# Substitutions in a minibinder directed at a putative D-alanine–poly(phosphoribitol) ligase subunit

The target is the putative D-alanine–poly(phosphoribitol) ligase, subunit 2, from Bacillota.

Target sequence: MKDKVIEILMDLVPDFEYSDDVKLLDDGILDSFDIVNLVLEINEEFGVEIGVEDVSEENFETVDSICELIKEKLEY

Starting minibinder sequence: SPIRELLIELTRIIRELLKNDDDAKKLIVKLVEKEGFDPQEVLDEIKEIAKEKGNPEGEKVIDEIMKVASDEDIRTFLELAVAVLKQ

Here is the predicted structure of the unmutated complex.
């Protein structure tokens, strides 16, 4: 799961090392439209339905938080 | 998928078209916030903005999306894009 999420992030913002402590939003790695594209790619790749109600800084701040959101969607 | 690539291109086009254009942003936000909005109708409005601003590449991308993407895919995209624009 984590490796696939990093692949998606590298497609959006290439040539960056995505470690566990990188804050994707606070450090300016992703802008607001990158989040739109990220959600679309995650939903397609994992077969989940992340929507507007799931878009928050808490959910998208790190690679780990994105993985937890995906796990939550897969379990429901 | 080819639809996802088109929607990524549309993201870039929308960012360019609405750059420094608060009236166009407000119009698109209002259209998407209407209960039961028609995703094809909203894409037509964005296409008219592209035409007014002289962006033929934007018109082509929108036409292709309208041809190949489902209304559900377009609706999901527009809802996400508007949420971003309101911030």
């Amino acid at each position: 799961m984590k490796d696939k999420v990093i692949e998606i992030l590298m497609d959006l913002v290439p040539d960056f090392e995505y470690s566990d402590d990188v804050k994707l939003l606070d450090d300016g790695i992703l802008d607001s439209f990158d989040i739109v594209n990220l959600v679309l790619e995650i939903n397609e790749e994992f077969g989940v339905e992340i929507g507007v109600e799931d878009v928050s800084e808490e959910n998208f701040e790190t690679v780990d938080s994105i993985c937890e959101l995906i796990k939550e969607k897969l379990e429901y | 998928s080819p639809i996802r690539e088109l929607l990524i291109e549309l993201t870039r086009i929308i960012r360019e078209l609405l750059k420094n254009d608060d009236d166009a942003k407000k119009l698109i936000v209002k259209l998407v916030e209407k209960e039961g909005f028609d995703p094809q109708e909203v894409l037509d409005e964005i296409k008219e903005i592209a035409k007014e601003k002289g962006n033929p590449e934007g018109e082509k991308v929108i036409d292709e999306i309208m041809k190949v993407a489902s209304d559900e895919d377009i609706r999901t995209f527009l809802e996400l894009a508007v949420a971003v624009l309101k911030q």

All structures and binding effects described here are computational predictions, not measurements.

(1) The first design changes binder Thr11 to Gln in helix 1, and Phe77 to Trp and Val84 to Tyr in helix 5. The starting binder cannot be placed reliably on the target, so the original contacts are unknown. Predicted binding is reduced. The new complex is also uncertain and offers no explanation. The starting binder remains the parent sequence, meaning the best design so far, on which the next is built and against which it is compared.

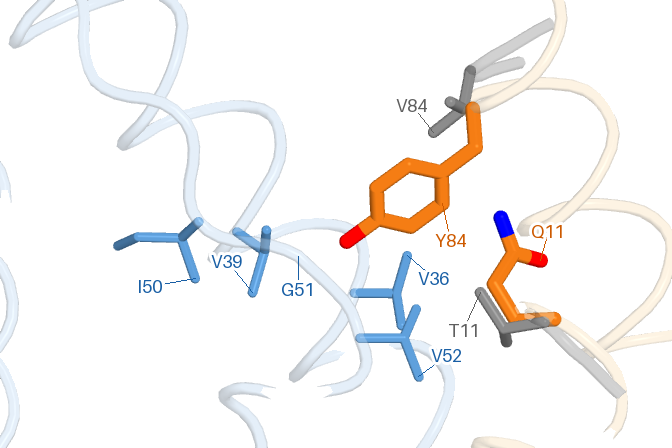
Val84 to Tyr and Thr11 to Gln, with the old binder overlaid on the new pose, old side chains in gray, new ones in orange, and target Val36, Val39, Ile50, Gly51 and Val52 in blue. These views use one predicted model apiece and draw its polar contacts as dashes; the discussion ignores those that don't recur across predictions.

(2) Binder Val84 to Ala is tested alone, shortening a side chain whose partners are still undefined. Predicted affinity increases greatly, and the substitution is carried forward. The complex is now well defined, with Ala84 lying against target Ser32 and Phe33 and making a backbone hydrogen bond to Ser32. A single methyl group probably lets helix 5 approach more closely than branched valine allows.

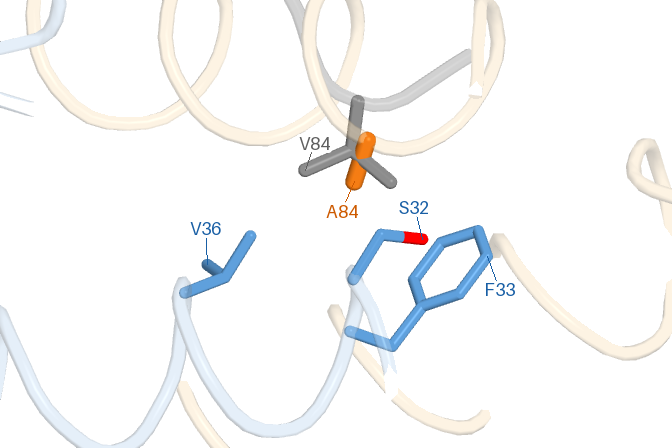
Val84 to Ala beside target Ser32, Phe33 and Val36.

(3) In helix 1, binder Arg15 forms a salt bridge with target Asp31 and rests against target Phe33. With Arg15 to Lys, predicted binding is essentially unchanged, and the parent sequence is kept. Lysine makes both interactions, which suggests that either long, positively charged side chain can serve here.

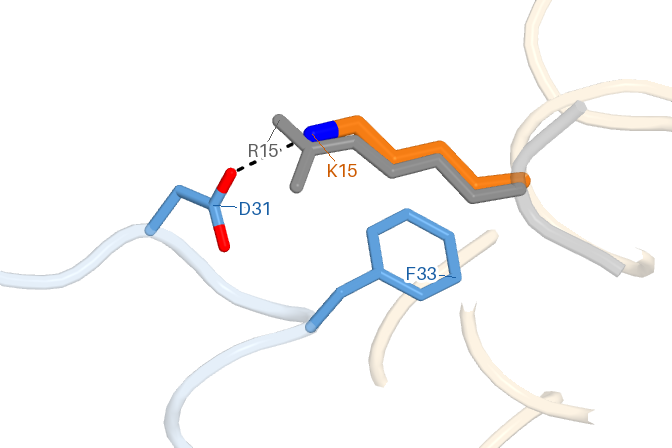
Arg15 to Lys with target Asp31 and Phe33.

(4) Thr11 to Met replaces a binder helix 1 residue that contacts target Phe33, Val36 and Asn37 and hydrogen bonds to the last of these. The design is strongly disfavored by the calculation. Methionine still reaches Phe33 and Val36 but loses Asn37, and binder Lys19 loses its contact with Phe33. The site seems to suit a compact side chain offering both a methyl group and a hydroxyl.

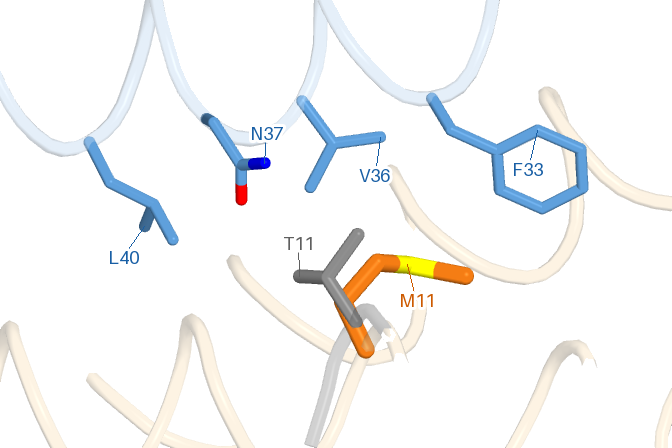
Thr11 to Met among target Phe33, Val36, Asn37 and Leu40.

(5) Binder Arg4, early in helix 1, touches target Leu40 and forms salt bridges with target Glu41 and Glu44. Arg4 to Lys is expected to enhance affinity and enters the parent sequence. Lysine keeps the same partners and both salt bridges, while binder Glu5 comes close to the like charge of target Glu41. A positive charge suits this acidic patch, but the contacts do not explain why lysine is preferred.

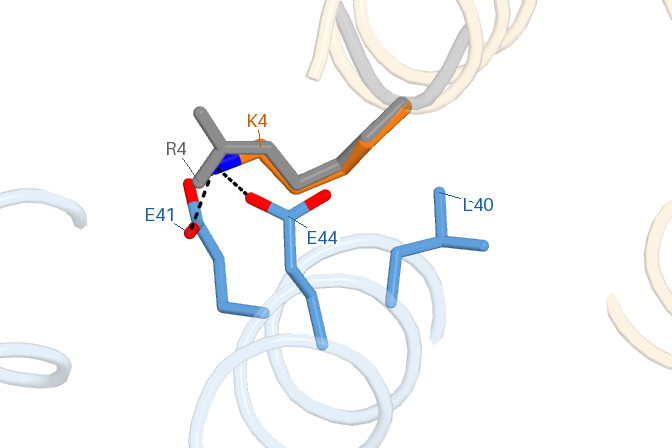
Arg4 to Lys facing target Leu40, Glu41 and Glu44.

(6) Asp23 to Ala removes a charge from binder helix 2, at a position with no consistent target contact. Predicted affinity stays about level, and the substitution is not retained. Alanine also finds no partner, as expected for a position outside the interface.

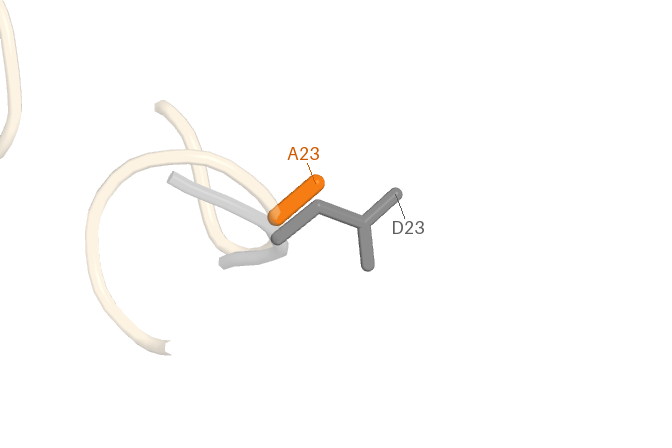
Asp23 to Ala, with no target residue near enough to be shown.

(7) This design combines binder Lys4 to Ser in helix 1 with Glu79 to His and Ala84 to Ser in helix 5. In the parent sequence, Lys4 engages target Leu40, Glu41 and Glu44, Glu79 touches target Val52, and Ala84 meets target Ser32 and Phe33. Predicted binding is sharply reduced, and the binder no longer takes a dependable position. Losing the charge at position 4 or adding a hydroxyl at position 84 could contribute, but the three effects cannot be separated.

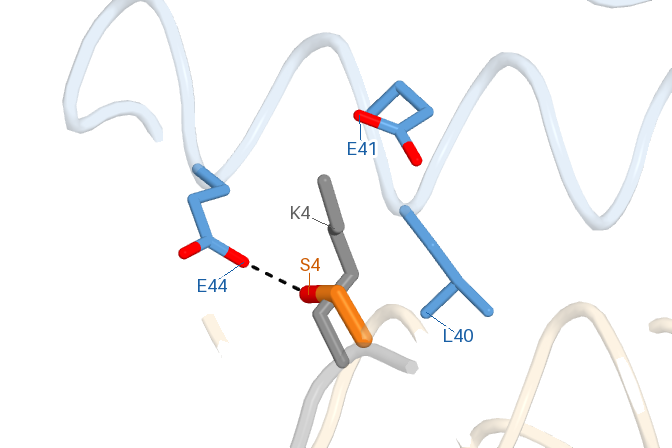
Lys4 to Ser with target Leu40, Glu41 and Glu44.

(8) Binder Arg15 to Lys is combined with Phe77 to Val and Ala83 to His, both in helix 5. Arg15 contacts target Asp31 and Phe33, Phe77 covers target Val36 and Leu40, and Ala83 only grazes target Val52. The calculation shows no clear preference, so the parent sequence stands. Lys15 keeps its partners and His83 reaches target Val52 and Val55, but Val77 touches only Leu40. Binder Lys4 and Leu7 also lose Leu40, and binder Thr11 loses its hydrogen bond to target Asn37. Gains and losses may cancel.

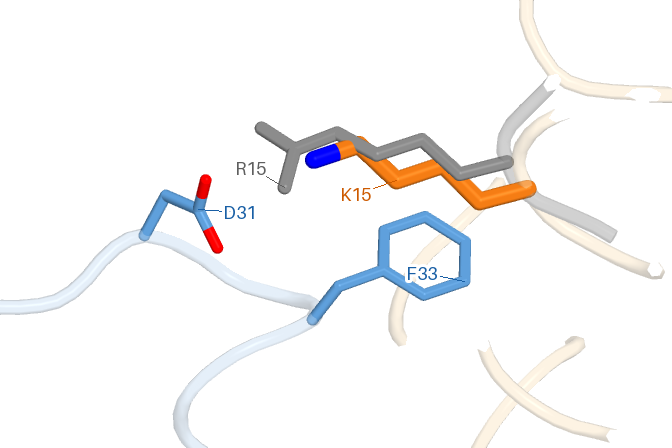
Arg15 to Lys next to target Asp31 and Phe33.

(9) Here binder Arg15 to Lys and Ala83 to His are joined by Lys30 to Ala in helix 2. Arg15 and Ala83 begin with the contacts just described, while Lys30 has no lasting target partner. Predicted binding is improved, and all three substitutions are carried forward. Lys15 preserves the interactions with target Asp31 and Phe33, Ala30 stays out of contact, and His83 spans target Val52 and Val55. The wider reach of the histidine ring is a plausible contributor, although no design tests it alone.

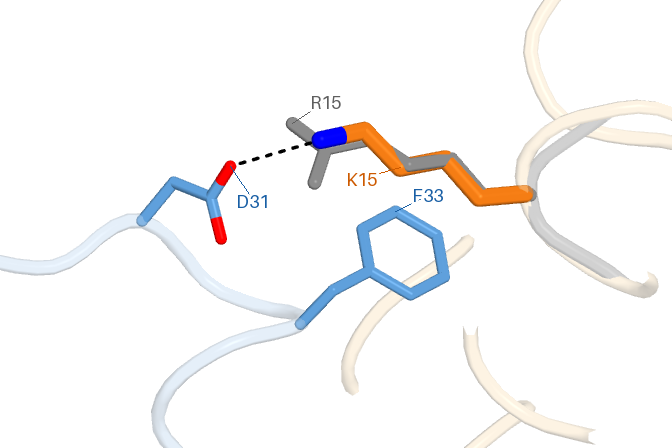
Arg15 to Lys in this combination, shown with target Asp31 and Phe33.

(10) Binder Asp73 lies in helix 5 but makes no persistent contact with the target. Asp73 to Ala leaves predicted binding effectively unchanged and is not adopted. Alanine likewise has no partner, so this charge appears to matter little to the interface.

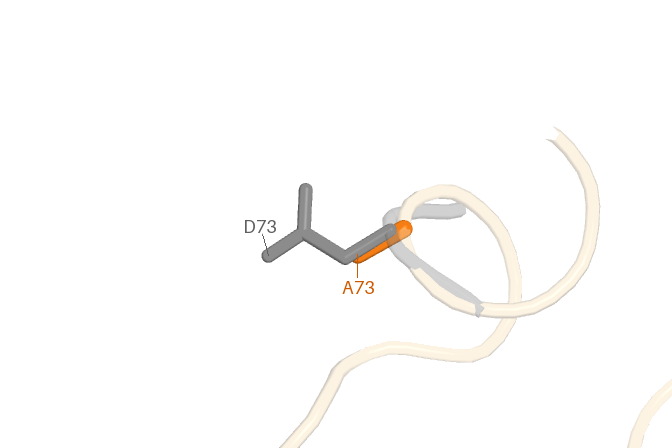
Asp73 to Ala, with the target too distant to be drawn.

(11) Ala84 to Phe places an aromatic ring where the binder meets target Ser32 and Phe33. Predicted affinity decreases markedly. Phenylalanine touches target Ser32, Ile35, Val36 and Val55, but the backbone hydrogen bond and the Phe33 contact disappear. Binder Ser1 also loses its backbone hydrogen bond to target Glu44, and binder Lys4 and Glu79 part from target Leu40 and Val52, respectively. The ring probably gains its new neighbors by unseating the binder.

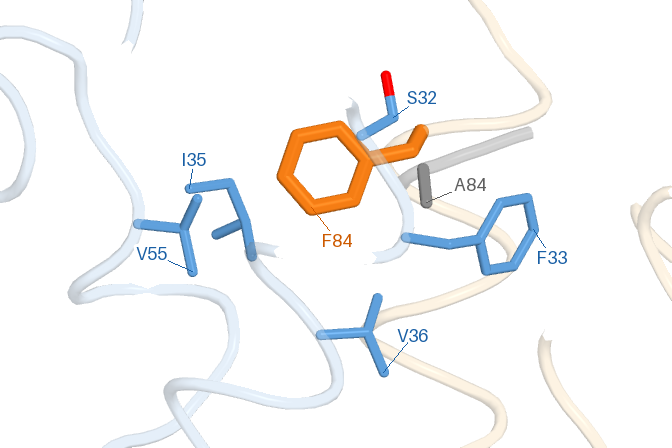
Ala84 to Phe among target Ser32, Phe33, Ile35, Val36 and Val55.

(12) Binder Lys19 to Arg, in a loop, accompanies Leu80 to Arg and Leu85 to Phe in helix 5. Lys19 just brushes target Phe33, Leu85 rests against it, and Leu80 sits among target Val36, Val39 and Val52. The combination is expected to reduce affinity severely, and no reliable complex emerges. Burying a charge among three valines would probably be costly, though the other substitutions may share responsibility.

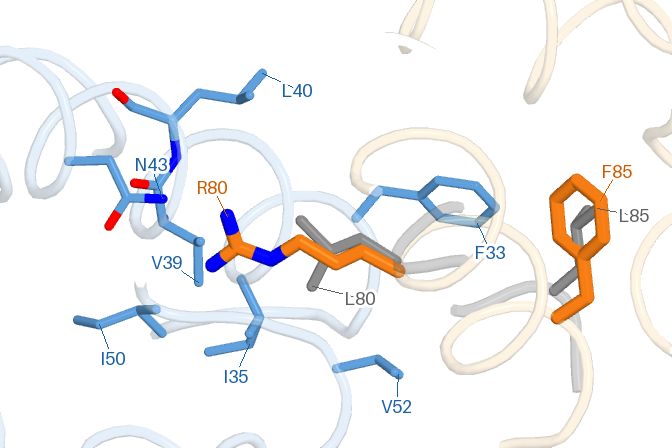
Leu80 to Arg and Leu85 to Phe, overlaid on the earlier design's pose, with target residues including Phe33, Val39, Leu40 and Val52.

(13) Ala84 to Val restores the starting residue at the binder position that adjoins target Ser32 and Phe33. Predicted binding is greatly reduced. Valine touches both and adds target Val36, but it lacks the backbone hydrogen bond, and binder Gln87 loses its contact with Ser32. Together with the phenylalanine result, this suggests that a close backbone approach matters more here than extra hydrophobic surface.

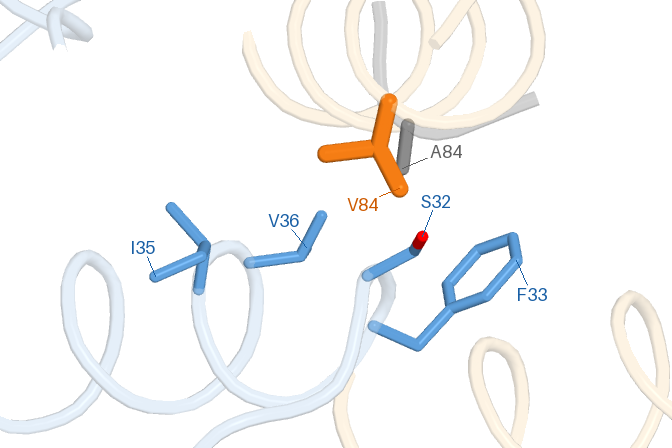
Ala84 to Val with target Ser32, Phe33, Ile35 and Val36.

(14) At the binder's N terminus, Ser1 makes backbone and side-chain hydrogen bonds with target Glu44. Ser1 to His is disfavored by the calculation. Histidine holds no stable contact with the target, so the loss of both bonds is the likely cost. The short hydroxyl side chain of serine seems well placed to share a carboxylate with the adjacent backbone.

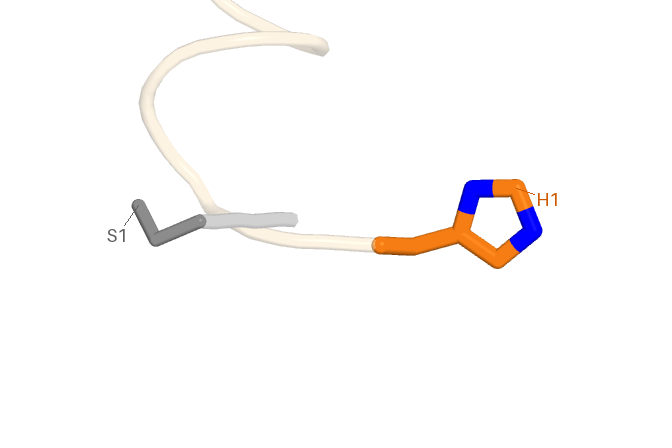
Ser1 to His, with the old binder overlaid on the new pose and no target residue near enough to be drawn.

(15) Ala81 to Glu alters a binder helix 5 residue that has only marginal contact with target Val36. A large decrease in predicted affinity follows. Glutamate lies against target Phe33 and Val36, while binder Thr11 loses Val36. These nonpolar side chains cannot replace the water around a carboxylate, and the longer residue may also crowd helix 1.

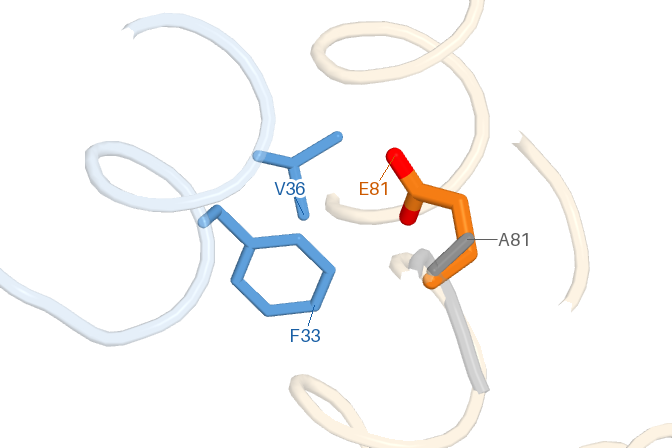
Ala81 to Glu beside target Phe33 and Val36.

(16) Phe77 to His puts a smaller, more polar ring where the binder covers target Val36 and Leu40. Predicted binding is about the same, and the parent sequence keeps phenylalanine. Histidine touches only Leu40, and binder Lys4 and Ile8 lose contact with target Leu40 and Glu41, respectively. These losses do not account for the neutral result, which suggests some tolerance at this position.

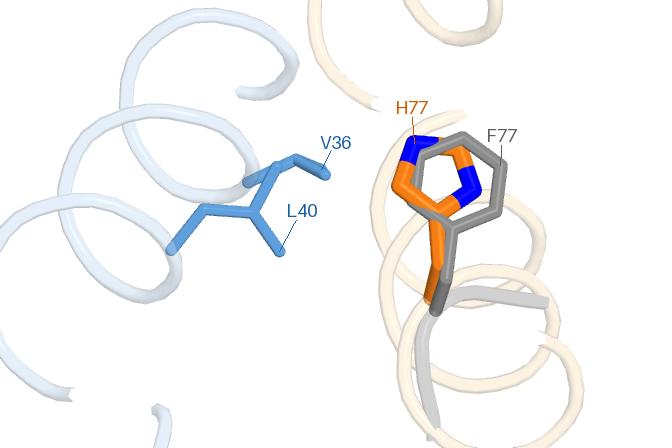
Phe77 to His with target Val36 and Leu40.

(17) Binder Leu85, near the end of helix 5, leans against target Phe33. With Leu85 to Tyr, predicted affinity decreases steeply. Tyrosine scarcely reaches Phe33, which binder Leu18 now contacts. Binder Lys4 gains a salt bridge to target Asp11 while losing the one to target Glu41 and its contact with target Leu40, and binder Ser1 loses its backbone hydrogen bond to target Glu44. Such distant changes suggest that the rigid ring shifts the whole binder.

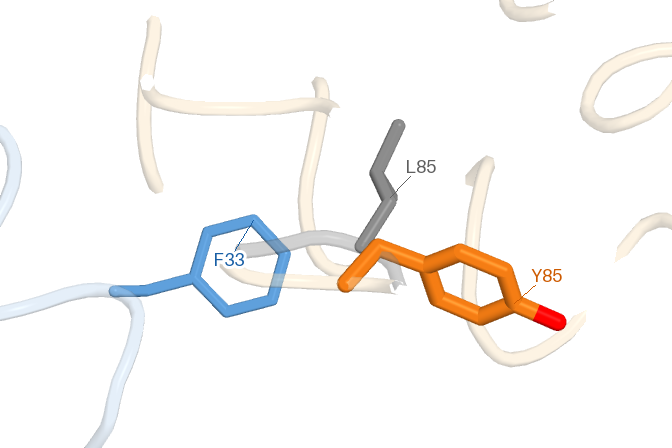
Leu85 to Tyr beside target Phe33.

(18) Binder Lys4 to Tyr, Leu80 to Lys and His83 to Val are made together. Lys4 engages target Leu40, Glu41 and Glu44, Leu80 contacts target Val36, Val39 and Val52, and His83 covers target Val52 and Val55. The calculation strongly disfavors this design and yields no trustworthy placement. As in design 12, a charge at position 80 is suspect, but its effect is confounded with the removal of the position 4 charge and the histidine ring.

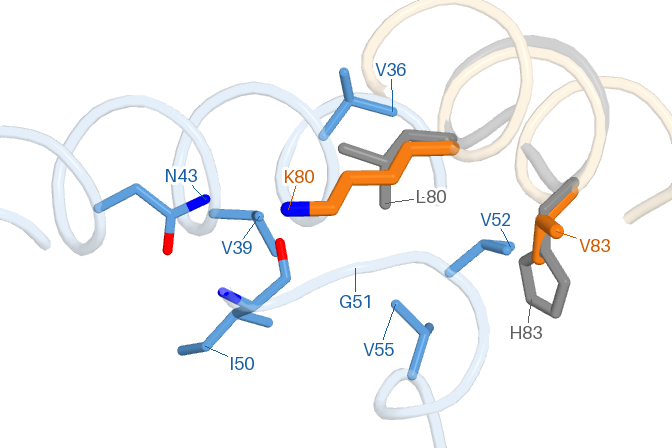
Leu80 to Lys and His83 to Val, overlaid on the earlier design's pose, with target residues including Val36, Val39, Val52 and Val55.

(19) Phe77 to Tyr adds a hydroxyl to the binder ring that lies over target Val36 and Leu40. Predicted binding is virtually unchanged, so the parent sequence is retained. Tyrosine keeps both contacts, although binder Thr11 loses Val36. The hydroxyl appears to be accommodated without net benefit.

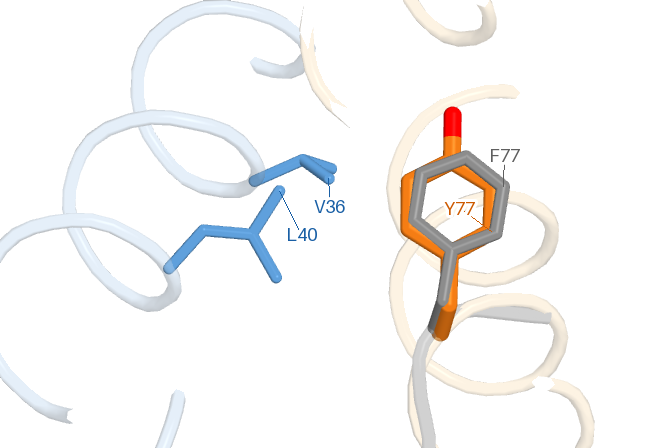
Phe77 to Tyr over target Val36 and Leu40.

The best design overall is design 9, which differs from the starting binder by Arg4 to Lys, Arg15 to Lys, Lys30 to Ala, Ala83 to His and Val84 to Ala. Its predicted binding is greatly improved over the start, and its interface is modelled with confidence.

Final minibinder sequence: SPIKELLIELTRIIKELLKNDDDAKKLIVALVEKEGFDPQEVLDEIKEIAKEKGNPEGEKVIDEIMKVASDEDIRTFLELAVHALKQ

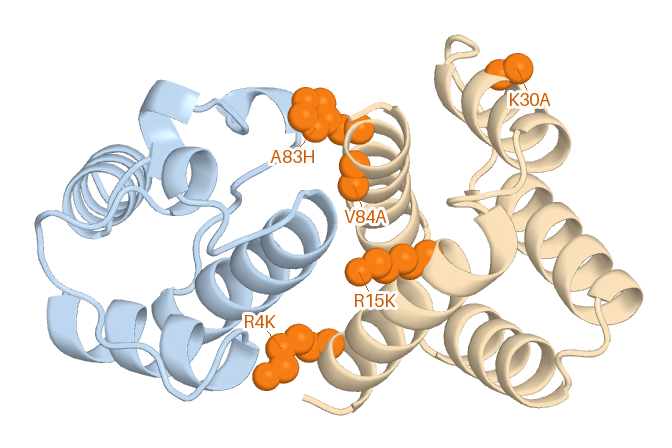
The whole final complex, with the target in pale blue, the binder in pale orange and the side chains that differ from the start as orange spheres.

The predictions favor a binder that lays two helices over the target's hydrophobic Phe33, Val36, Val39, Leu40, Val52 and Val55 and supplies partners for the flanking acidic residues. In binder helix 5, the clearest preference is for alanine at position 84, close against target Ser32. Around it, the favored arrangement has Leu80 among the target valines, a small Ala81, His83 over target Val52 and Val55, and Leu85 against target Phe33. Binder position 77 accepts phenylalanine, tyrosine or histidine.

Along the N terminus and helix 1, the favored binder has Ser1 hydrogen bonded to target Glu44, Lys4 bridging target Glu41 and Glu44, Thr11 hydrogen bonded to target Asn37, and lysine or arginine at position 15 opposite target Asp31. The calculations disfavor valine or phenylalanine at binder position 84, glutamate at 81, tyrosine at 85, methionine at 11 and histidine at 1. A positive charge at 80 and loss of the charge at 4 also appear unfavorable, although that evidence comes only from combined substitutions.